The target is Pdzd8 (PDZ domain-containing protein 8) from Drosophila melanogaster: HQESLRRASALVSLNFVMQFLFHEFKNSNRVRKWFYRKLSIELDELISKTTTGKLLDKLTIKELELGDQFPDVKSLSVHNVELDKDEQRIENLDLLLDINYVGNFTTSIDADMVLGKKGSITLRVKQLSGMARLQFTRKPYTHWSISFLGDPELILDIESKYQGRQMQSNITNLISNQIRKAVRRKHTLPNYKLRYKP

The starting binder is an antibody Fv: VH: QVQLVQSGAEVKKPGASVKVSCKASGYTFTSSVIHWVRQAPGQGLEWIGYIIPVWGFHNYNQKFENRVTMTRDTSTSTAYMELSRLRSEDTAVYYCARASYGSSGYEYFDYWGQGTTLTVSS VL: DIQMTQSPSSLSASVGDRVTITCKASQSVRFNGDSWMNWYQQKPGKAPKLLIYDASNLQSGVPSRFSGSGSGTDFTLTISPVQAEDFATYYCQQSYDSPYTFGAGTKLELK

Co-folded model of the target and the binder:
């Protein structure tokens, strides 16, 4: 009983510290540029790797707002730890996190299409929840990776325009279909993990 | 009354091309997606690809990617599918179908054209 | 590619019977609480007609004797009671990932 109360208190303290740091730094130019660059890389990959991308000339991020909350960590556990032969450093570290995000991350993206056509999408993440695996490994090279273990809960608000006019709901639902398929392919095991070098 | 009306039956020789049309009425053509599906005699259904009329974007089944072209004309509310380098195995009924989406993004084909029979024989 | 396996390939029934058709996906087609799977009916010489979308939702104009259930990989279509106009071929279809695929079909015949 005493130990379970101490673990609950530690997790509350972690979430408090992370929320505090998030609110102190979310408007810093350095943090915003980092997220802008990461999103830009994902958009460039979308253009280069899809046949639909051949009809897009350019994607421009017009708005990037980190929202009002940091993801809440409902649980954190060490799943696996491996040390090198000399036991001097970690070779592999495998963490499981149960996360719940309701912070309203928002981005607006303008699309320049072929033949001078213009589109835009505004995306707000109302909820992203699931069990994530965060892995550190030194082989084949040193990096972190993150992926969801199963289907995350993902609730999106989407607004879209084409040639300055609001698109109908069926087209907005099509865009949701495409975003959800991309999340599944890129961020859900067994298909993919994002890597991050320090 | 959503309706998809397709062009008439075609007889072609191997190596030729065919272009099938699908004229939409009863809804805003640019508010939905058109899929193409074929059915060989006595066989099941095979998905070919789709086109998004508002933008002209398309996605093809890899099996057909080098032989199929999907286009549309928004002024006539008509989608087209062209299949080149025809083989006897391409003998089938070709359907167009309208896709609809639930708010969470799931997709279904709620209205279908009557079908266009293609016979490829020497 | 996701394979959709239907069983049985055919079955015979009388008017008034309860009929169950199954469909199994080679991997889960469930995402974000939805099962991206649909059922269609096809009569000879006619285009397919949507019956059930998202595994269990009845399309407008389809009689309530049709119902769908299941999630993930295992799905069933139930017709109860079977009517004379229900003798046809039934297909399941996943819209989870490209290429979209259909089951091989289940032919329902009058006994």
């Amino acid at each position: 009983h005493q130990e379970s109360l101490r673990r609950a208190s530690a997790l509350v303290s972690l979430n408090f510290v992370m929320q505090f740091l998030f609110h102190e730094f979310k408007n810093s130019n350095r943090v915003r540029k980092w997220f802008y660059r990461k999103l830009s890389i994902e958009l460039d990959e979308l253009i280069s790797k899809t046949t639909t991308g051949k009809l897009l000339d350019k994607l421009t991020i017009k708005e990037l707002e980190l929202g009002d909350q940091f993801p809440d960590v409902k649980s954190l556990s060490v799943h696996n730890v491996e040390l090198d032969k000399d036991e001097q450093r970690i070779e592999n570290l495998d963490l499981l996190l149960d996360i719940n995000y309701v912070g309203n991350f928002t981005t607006s993206i303008d699309a320049d299409m072929v033949l001078g056509k213009k589109g835009s999408i505004t995306l707000r993440v109302k909820q992203l929840s699931g069990m994530a695996r965060l892995q550190f490994t030194r082989k084949p090279y040193t990096h972190w990776s993150i992926s969801f273990l199963g289907d995350p809960e993902l609730i999106l608000d989407i607004e879209s325009k084409y040639q300055g006019r609001q698109m109908q709901s069926n087209i907005t639902n099509l865009i949701s279909n495409q975003i959800r398929k991309a999340v599944r392919r890129k961020h859900t095991l067994p298909n993919y993990k994002l890597r991050y070098k320090p | 009354q959503v309706q998809l009306v397709q062009s008439g039956a075609e007889v072609k020789k191997p190596g030729a091309s065919v272009k099938v049309s699908c004229k939409a009425s009863g809804y805003t053509f640019t508010s939905s997606v058109i899929h193409w599906v074929r059915q060989a005699p006595g066989q099941g259904l095979e998905w070919i690809g789709y086109i998004i009329p508002v933008w002209g974007f398309h996605n093809y089944n890899q099996k057909f990617e080098n032989r199929v072209t999907m286009t549309r004309d928004t002024s006539t509310s008509t989608a087209y599918m062209e299949l080149s380098r025809l083989r006897s195995e391409d003998t089938a009924v070709y359907y167009c179908a309208r896709a609809s989406y639930g708010s969470s993004g799931y997709e279904y084909f709620d209205y279908w054209g009557q079908g266009t029979t293609l016979t490829v024989s020497s | 590619d996701i394979q959709m396996t239907q069983s049985p390939s055919s079955l015979s029934a009388s008017v008034g019977d309860r009929v169950t058709i199954t469909c199994k996906a080679s991997q889960s087609v469930r995402f974000n609480g939805d099962s991206w799977m649909n059922w269609y009916q096809q009569k000879p010489g006619k285009a397919p007609k949507l019956l059930i979308y998202d595994a269990s939702n009845l399309q407008s104009g389809v009689p309530s004797r049709f119902s769908g259930s299941g999630s993930g990989t295992d799905f069933t279509l139930t017709i109860s009671p079977v009517q004379a106009e229900d003798f046809a071929t039934y297909y399941c279809q996943q819209s989870y990932d490209s290429p979209y695929t259909f089951g091989a079909g289940t032919k329902l015949e009058l006994k």

Numbering runs sequentially along each chain. Binder residues carry VH or VL, and unmarked residues belong to the target.

The site is largely helical. VH covers a hydrophobic patch that includes M113, Y162, I171, L174 and I175, along with the polar N170, N173 and N177. VL faces the basic R180, K181, R184 and R185 and the stretch from D151 to L154.

All structures and binding outcomes here are computed, not measured. Each mutant is built on and compared with the reference, the best design so far.

## VH S104H

VH S104 makes a backbone hydrogen bond to R180. Is a mutant with histidine here at least as good as the reference?

It probably falls short in predicted binding, so serine stays. The backbone bond survives, but contacts elsewhere with L56, L154 and K181 disappear, perhaps because the larger ring shifts the fit.

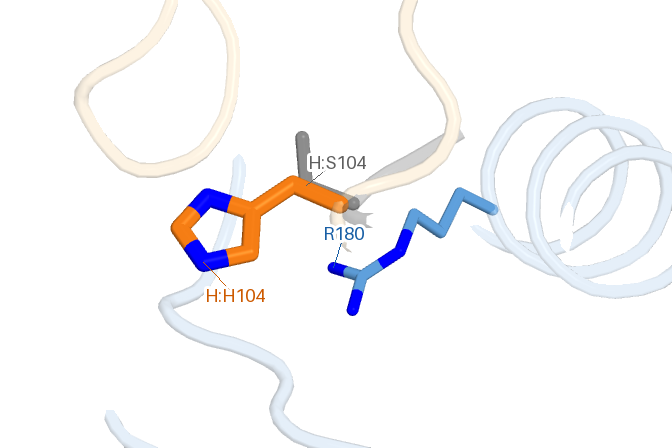
VH S104H beside R180, with the old side chain gray, the new one orange and target residues blue. In every panel, a dashed line is a polar contact in that particular model; the description keeps to bonds found in a majority of the models.

## VH G102S

VH G102 only grazes N173. What does serine here do to binding?

Predicted binding hardly changes, and the reference stands. Serine makes a backbone hydrogen bond to N173, but VL N32 loses its packing against E153 and L154, so gains and losses may cancel.

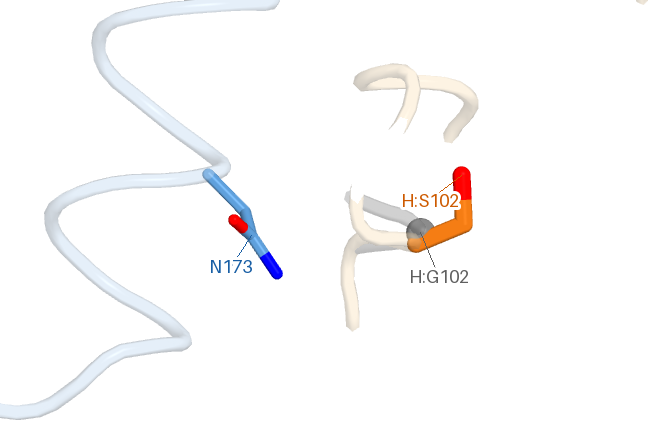
VH G102S beside N173.

## VH G102Q

Does replacing the same glycine near N173 with glutamine help, or is it a liability?

It is a predicted liability and is dropped. The antibody adopts a different pose, with the glutamine hydrogen bonding to E82, K139 and T137. The long side chain may not fit the original arrangement.

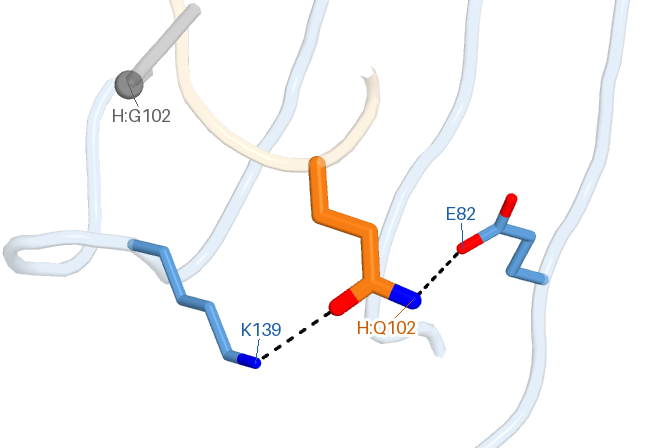
VH G102Q with E82 and K139, the reference overlaid on the mutant's pose.

## VH G102D

Can aspartate, in place of that glycine at the edge of N173, match the reference?

Yes, and its modelled binding is slightly better, so VH G102D is carried forward. It makes the same backbone bond to N173 as serine, so that bond alone is unlikely to explain the gain. New contacts elsewhere may contribute, including a salt bridge from VL R30 to D151.

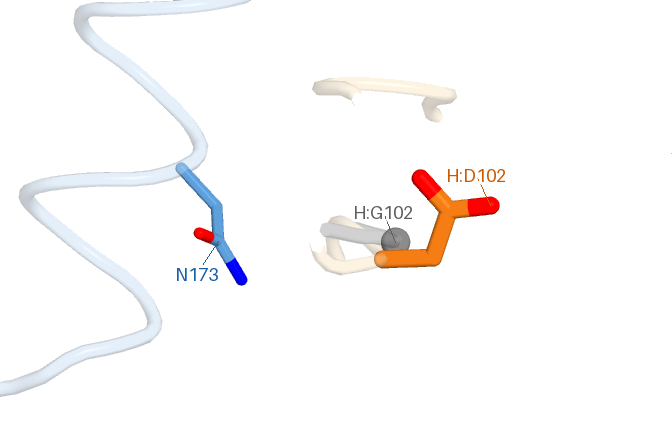
VH G102D beside N173.

## VL F31D

VL F31 lies against P152, R180 and R184. What happens when its ring gives way to aspartate?

Computed binding stays about level, and phenylalanine remains. Aspartate forms salt bridges with both arginines but sits near the like-charged D151, which loses its bridge to VL R30. Repulsion and lost packing plausibly offset the attraction.

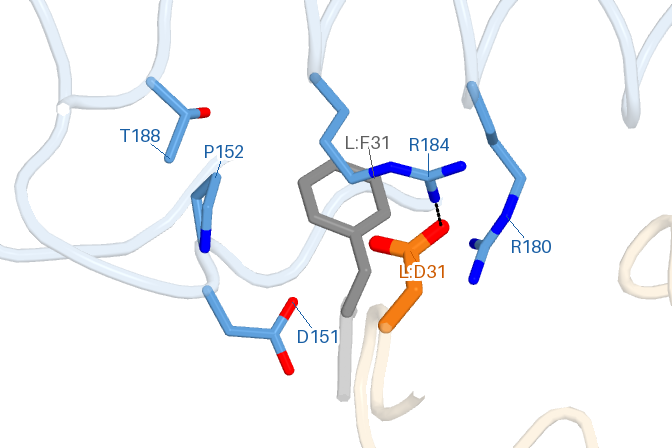
VL F31D among D151, P152, R180, R184 and T188.

## VL F31E

Is glutamate an asset or a liability in place of the same ring, beside P152 and the two arginines?

The prediction makes it a severe liability, and it is rejected. No reliable pose emerges, so contacts cannot explain why one extra methylene sets it so far apart from aspartate.

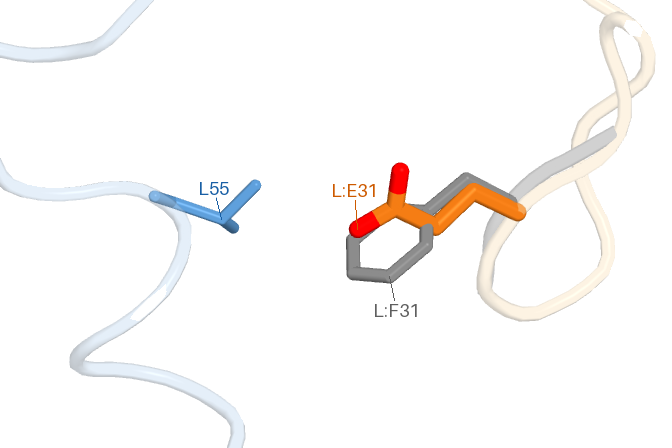
VL F31E with L55, the reference overlaid on the mutant's pose.

## VL N32L

VL N32 touches E153, L154 and R180, and hydrogen bonds to D151 and the backbone of L154. Does leucine here hold its own?

Yes, it roughly ties in predicted binding, though it is not adopted. Leucine gives up the bond to L154, but rests against P152, L154 and R180 and adds a backbone bond to R180, apparently an even trade.

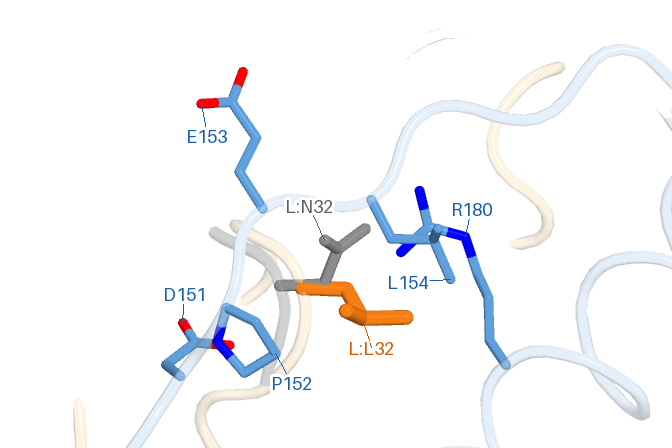
VL N32L with D151 through L154 and R180.

## VL N32S

How does binding respond when that asparagine, lying along D151 to L154, becomes serine?

It is predicted to improve, and VL N32S joins the reference. Serine keeps the bonds to D151 and L154 and adds a backbone-to-backbone bond with P152. A small polar side chain probably lets the loop settle closer to the target's main chain.

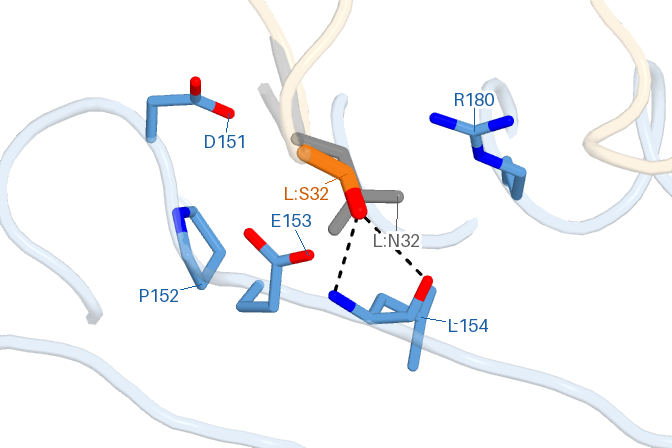
VL N32S with D151 through L154 and R180.

## VH S32H

On the other chain, VH S32 now only brushes N170 and I171. Does histidine help or hurt?

It helps computed binding, so VH S32H is kept. The histidine packs against N170, which suggests that it fills space serine leaves empty.

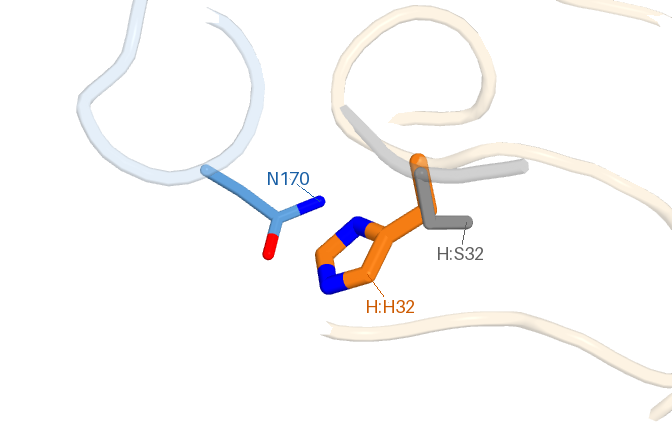
VH S32H beside N170.

## VH S31T and VH W55L

VH S31 hydrogen bonds to Q168 and N170, while VH W55 spans M113, Y162, M167, I171 and I175. With threonine and leucine in their places, does the mutant measure up?

No, it is predicted to bind less well, and both mutations are dropped. Threonine loses the bond to Q168, and leucine reaches only Y162. Reduced hydrophobic coverage is a likely cost, although neither mutation is tested alone.

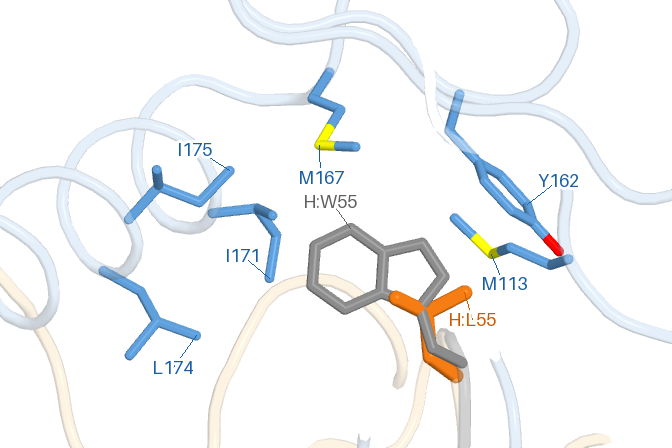
VH W55L with M113, Y162, M167, I171, L174 and I175.

## VL R30Y and VL W36F

VL R30 forms a salt bridge with D151, and VL W36 leans on N177 and K181. What is the effect of changing them to tyrosine and phenylalanine?

There is little effect on modelled binding, and neither is retained. Tyrosine scarcely reaches D151, and phenylalanine meets R184 instead of tryptophan's partners. New contacts, such as a hydrogen bond from VH Y50 to Q178, may make up for the lost bridge.

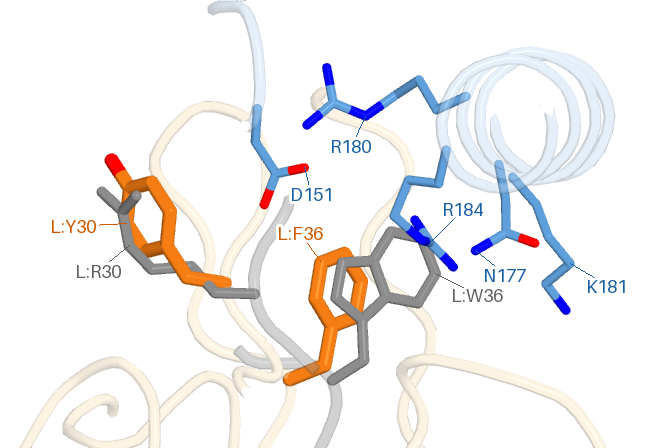
VL R30Y and VL W36F with D151, N177, R180, K181 and R184.

## VL W36Y and VL S98D

This time the tryptophan against N177 and K181 becomes tyrosine, and VL S98, which has no stable target contact, becomes aspartate. Is the pair a benefit or a burden?

It benefits predicted binding, and both mutations enter the reference. Tyrosine packs against R184 and hydrogen bonds to it, while aspartate forms a salt bridge with K181. Both seem suited to this basic surface, but their contributions cannot be separated.

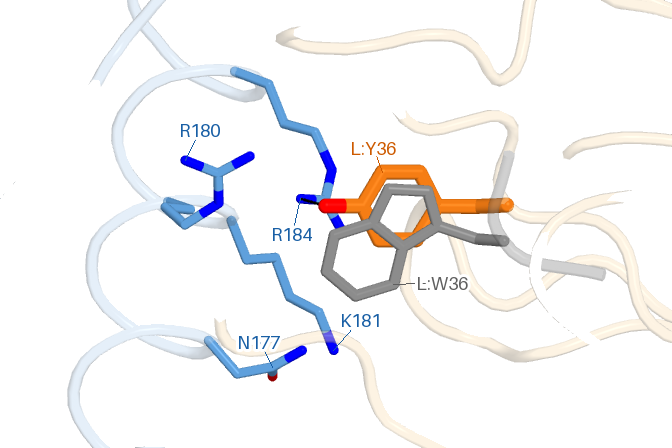
VL W36Y with N177, R180, K181 and R184.

## VH Y101W and VL S32F

VH Y101 sits against N173, L174 and N177, with backbone bonds to N170 and N173. VL S32 bonds to D151, P152 and L154. Can tryptophan and phenylalanine, respectively, do at least as well?

No, predicted binding is far worse, and the reference is unchanged. With no trustworthy pose, there are no new contacts to read. Either larger side chain, or both, may crowd a close fit.

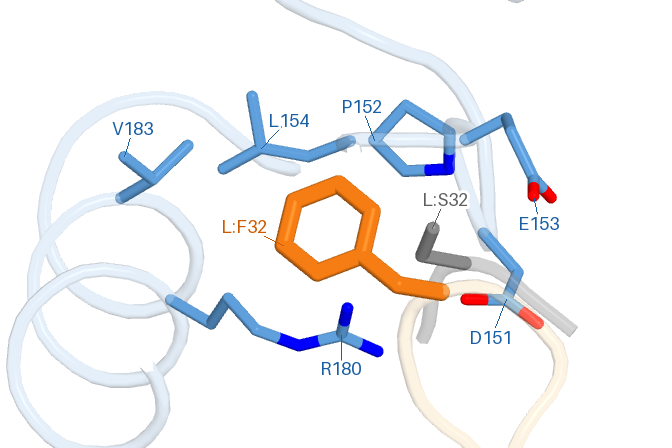
VL S32F with D151 through L154, R180 and V183.

## VL Y96W

VL Y96 rests on R184 and makes a backbone hydrogen bond to it. What does tryptophan do here?

It slightly weakens computed binding, so tyrosine stays. Tryptophan touches K181 and R184, but the backbone bond disappears, as does the bond from VH Y50 to Q178. The added packing seems not quite to repay those losses.

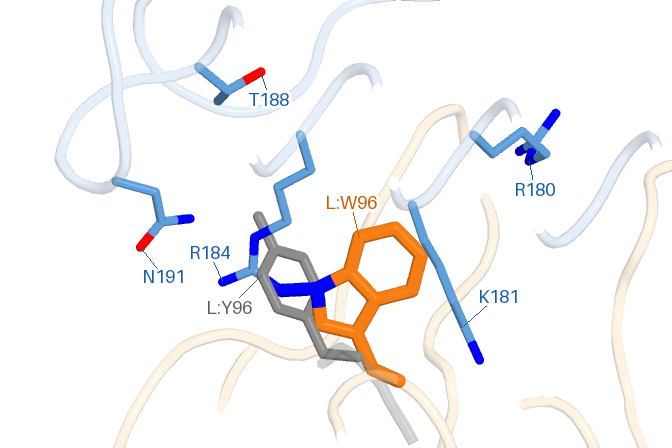
VL Y96W with R180, K181, R184, T188 and N191.

## What this target wants

The best design carries VH S32H, VH G102D, VL N32S, VL W36Y and VL S98D. It has a confidently modelled interface and is predicted to bind far better than the start.

Its sequence is: VH: QVQLVQSGAEVKKPGASVKVSCKASGYTFTSHVIHWVRQAPGQGLEWIGYIIPVWGFHNYNQKFENRVTMTRDTSTSTAYMELSRLRSEDTAVYYCARASYDSSGYEYFDYWGQGTTLTVSS VL: DIQMTQSPSSLSASVGDRVTITCKASQSVRFSGDSYMNWYQQKPGKAPKLLIYDASNLQSGVPSRFSGSGSGTDFTLTISPVQAEDFATYYCQQSYDDPYTFGAGTKLELK

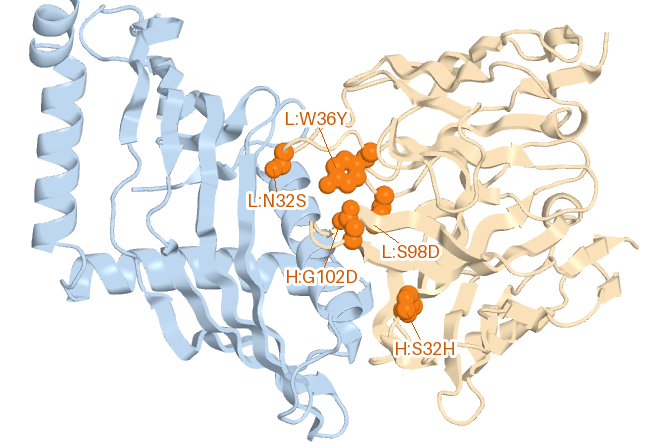
The whole final complex, with the target pale blue, the binder pale orange and side chains that differ from the start as orange spheres.

On the hydrophobic patch, the predictions favor broad aromatic coverage by VH W55, with VH F57 against T52, L55 and L56, and VH V33 and VH I52 against L174. Along N170, N173 and N177, they favor ring packing from VH H32 and VH Y101 together with backbone hydrogen bonds, and slightly prefer aspartate at VH 102.

On the basic face, they favor acidic and hydroxyl-bearing partners: VL D34 for R180, VL D98 and VL Y100 for K181, VL Y36 and VL Y96 for R184, and VL D97 for R185. Beside D151 to L154, they favor a small polar residue at VL 32, with VL F31 packing next to it.

The predictions argue against glutamine at VH 102 and glutamate at VL 31, mildly against tryptophan at VL 96, and tentatively against histidine at VH 104. Shrinking VH W55, or enlarging VH Y101 and VL S32, also looks risky, though that evidence comes only from paired mutations.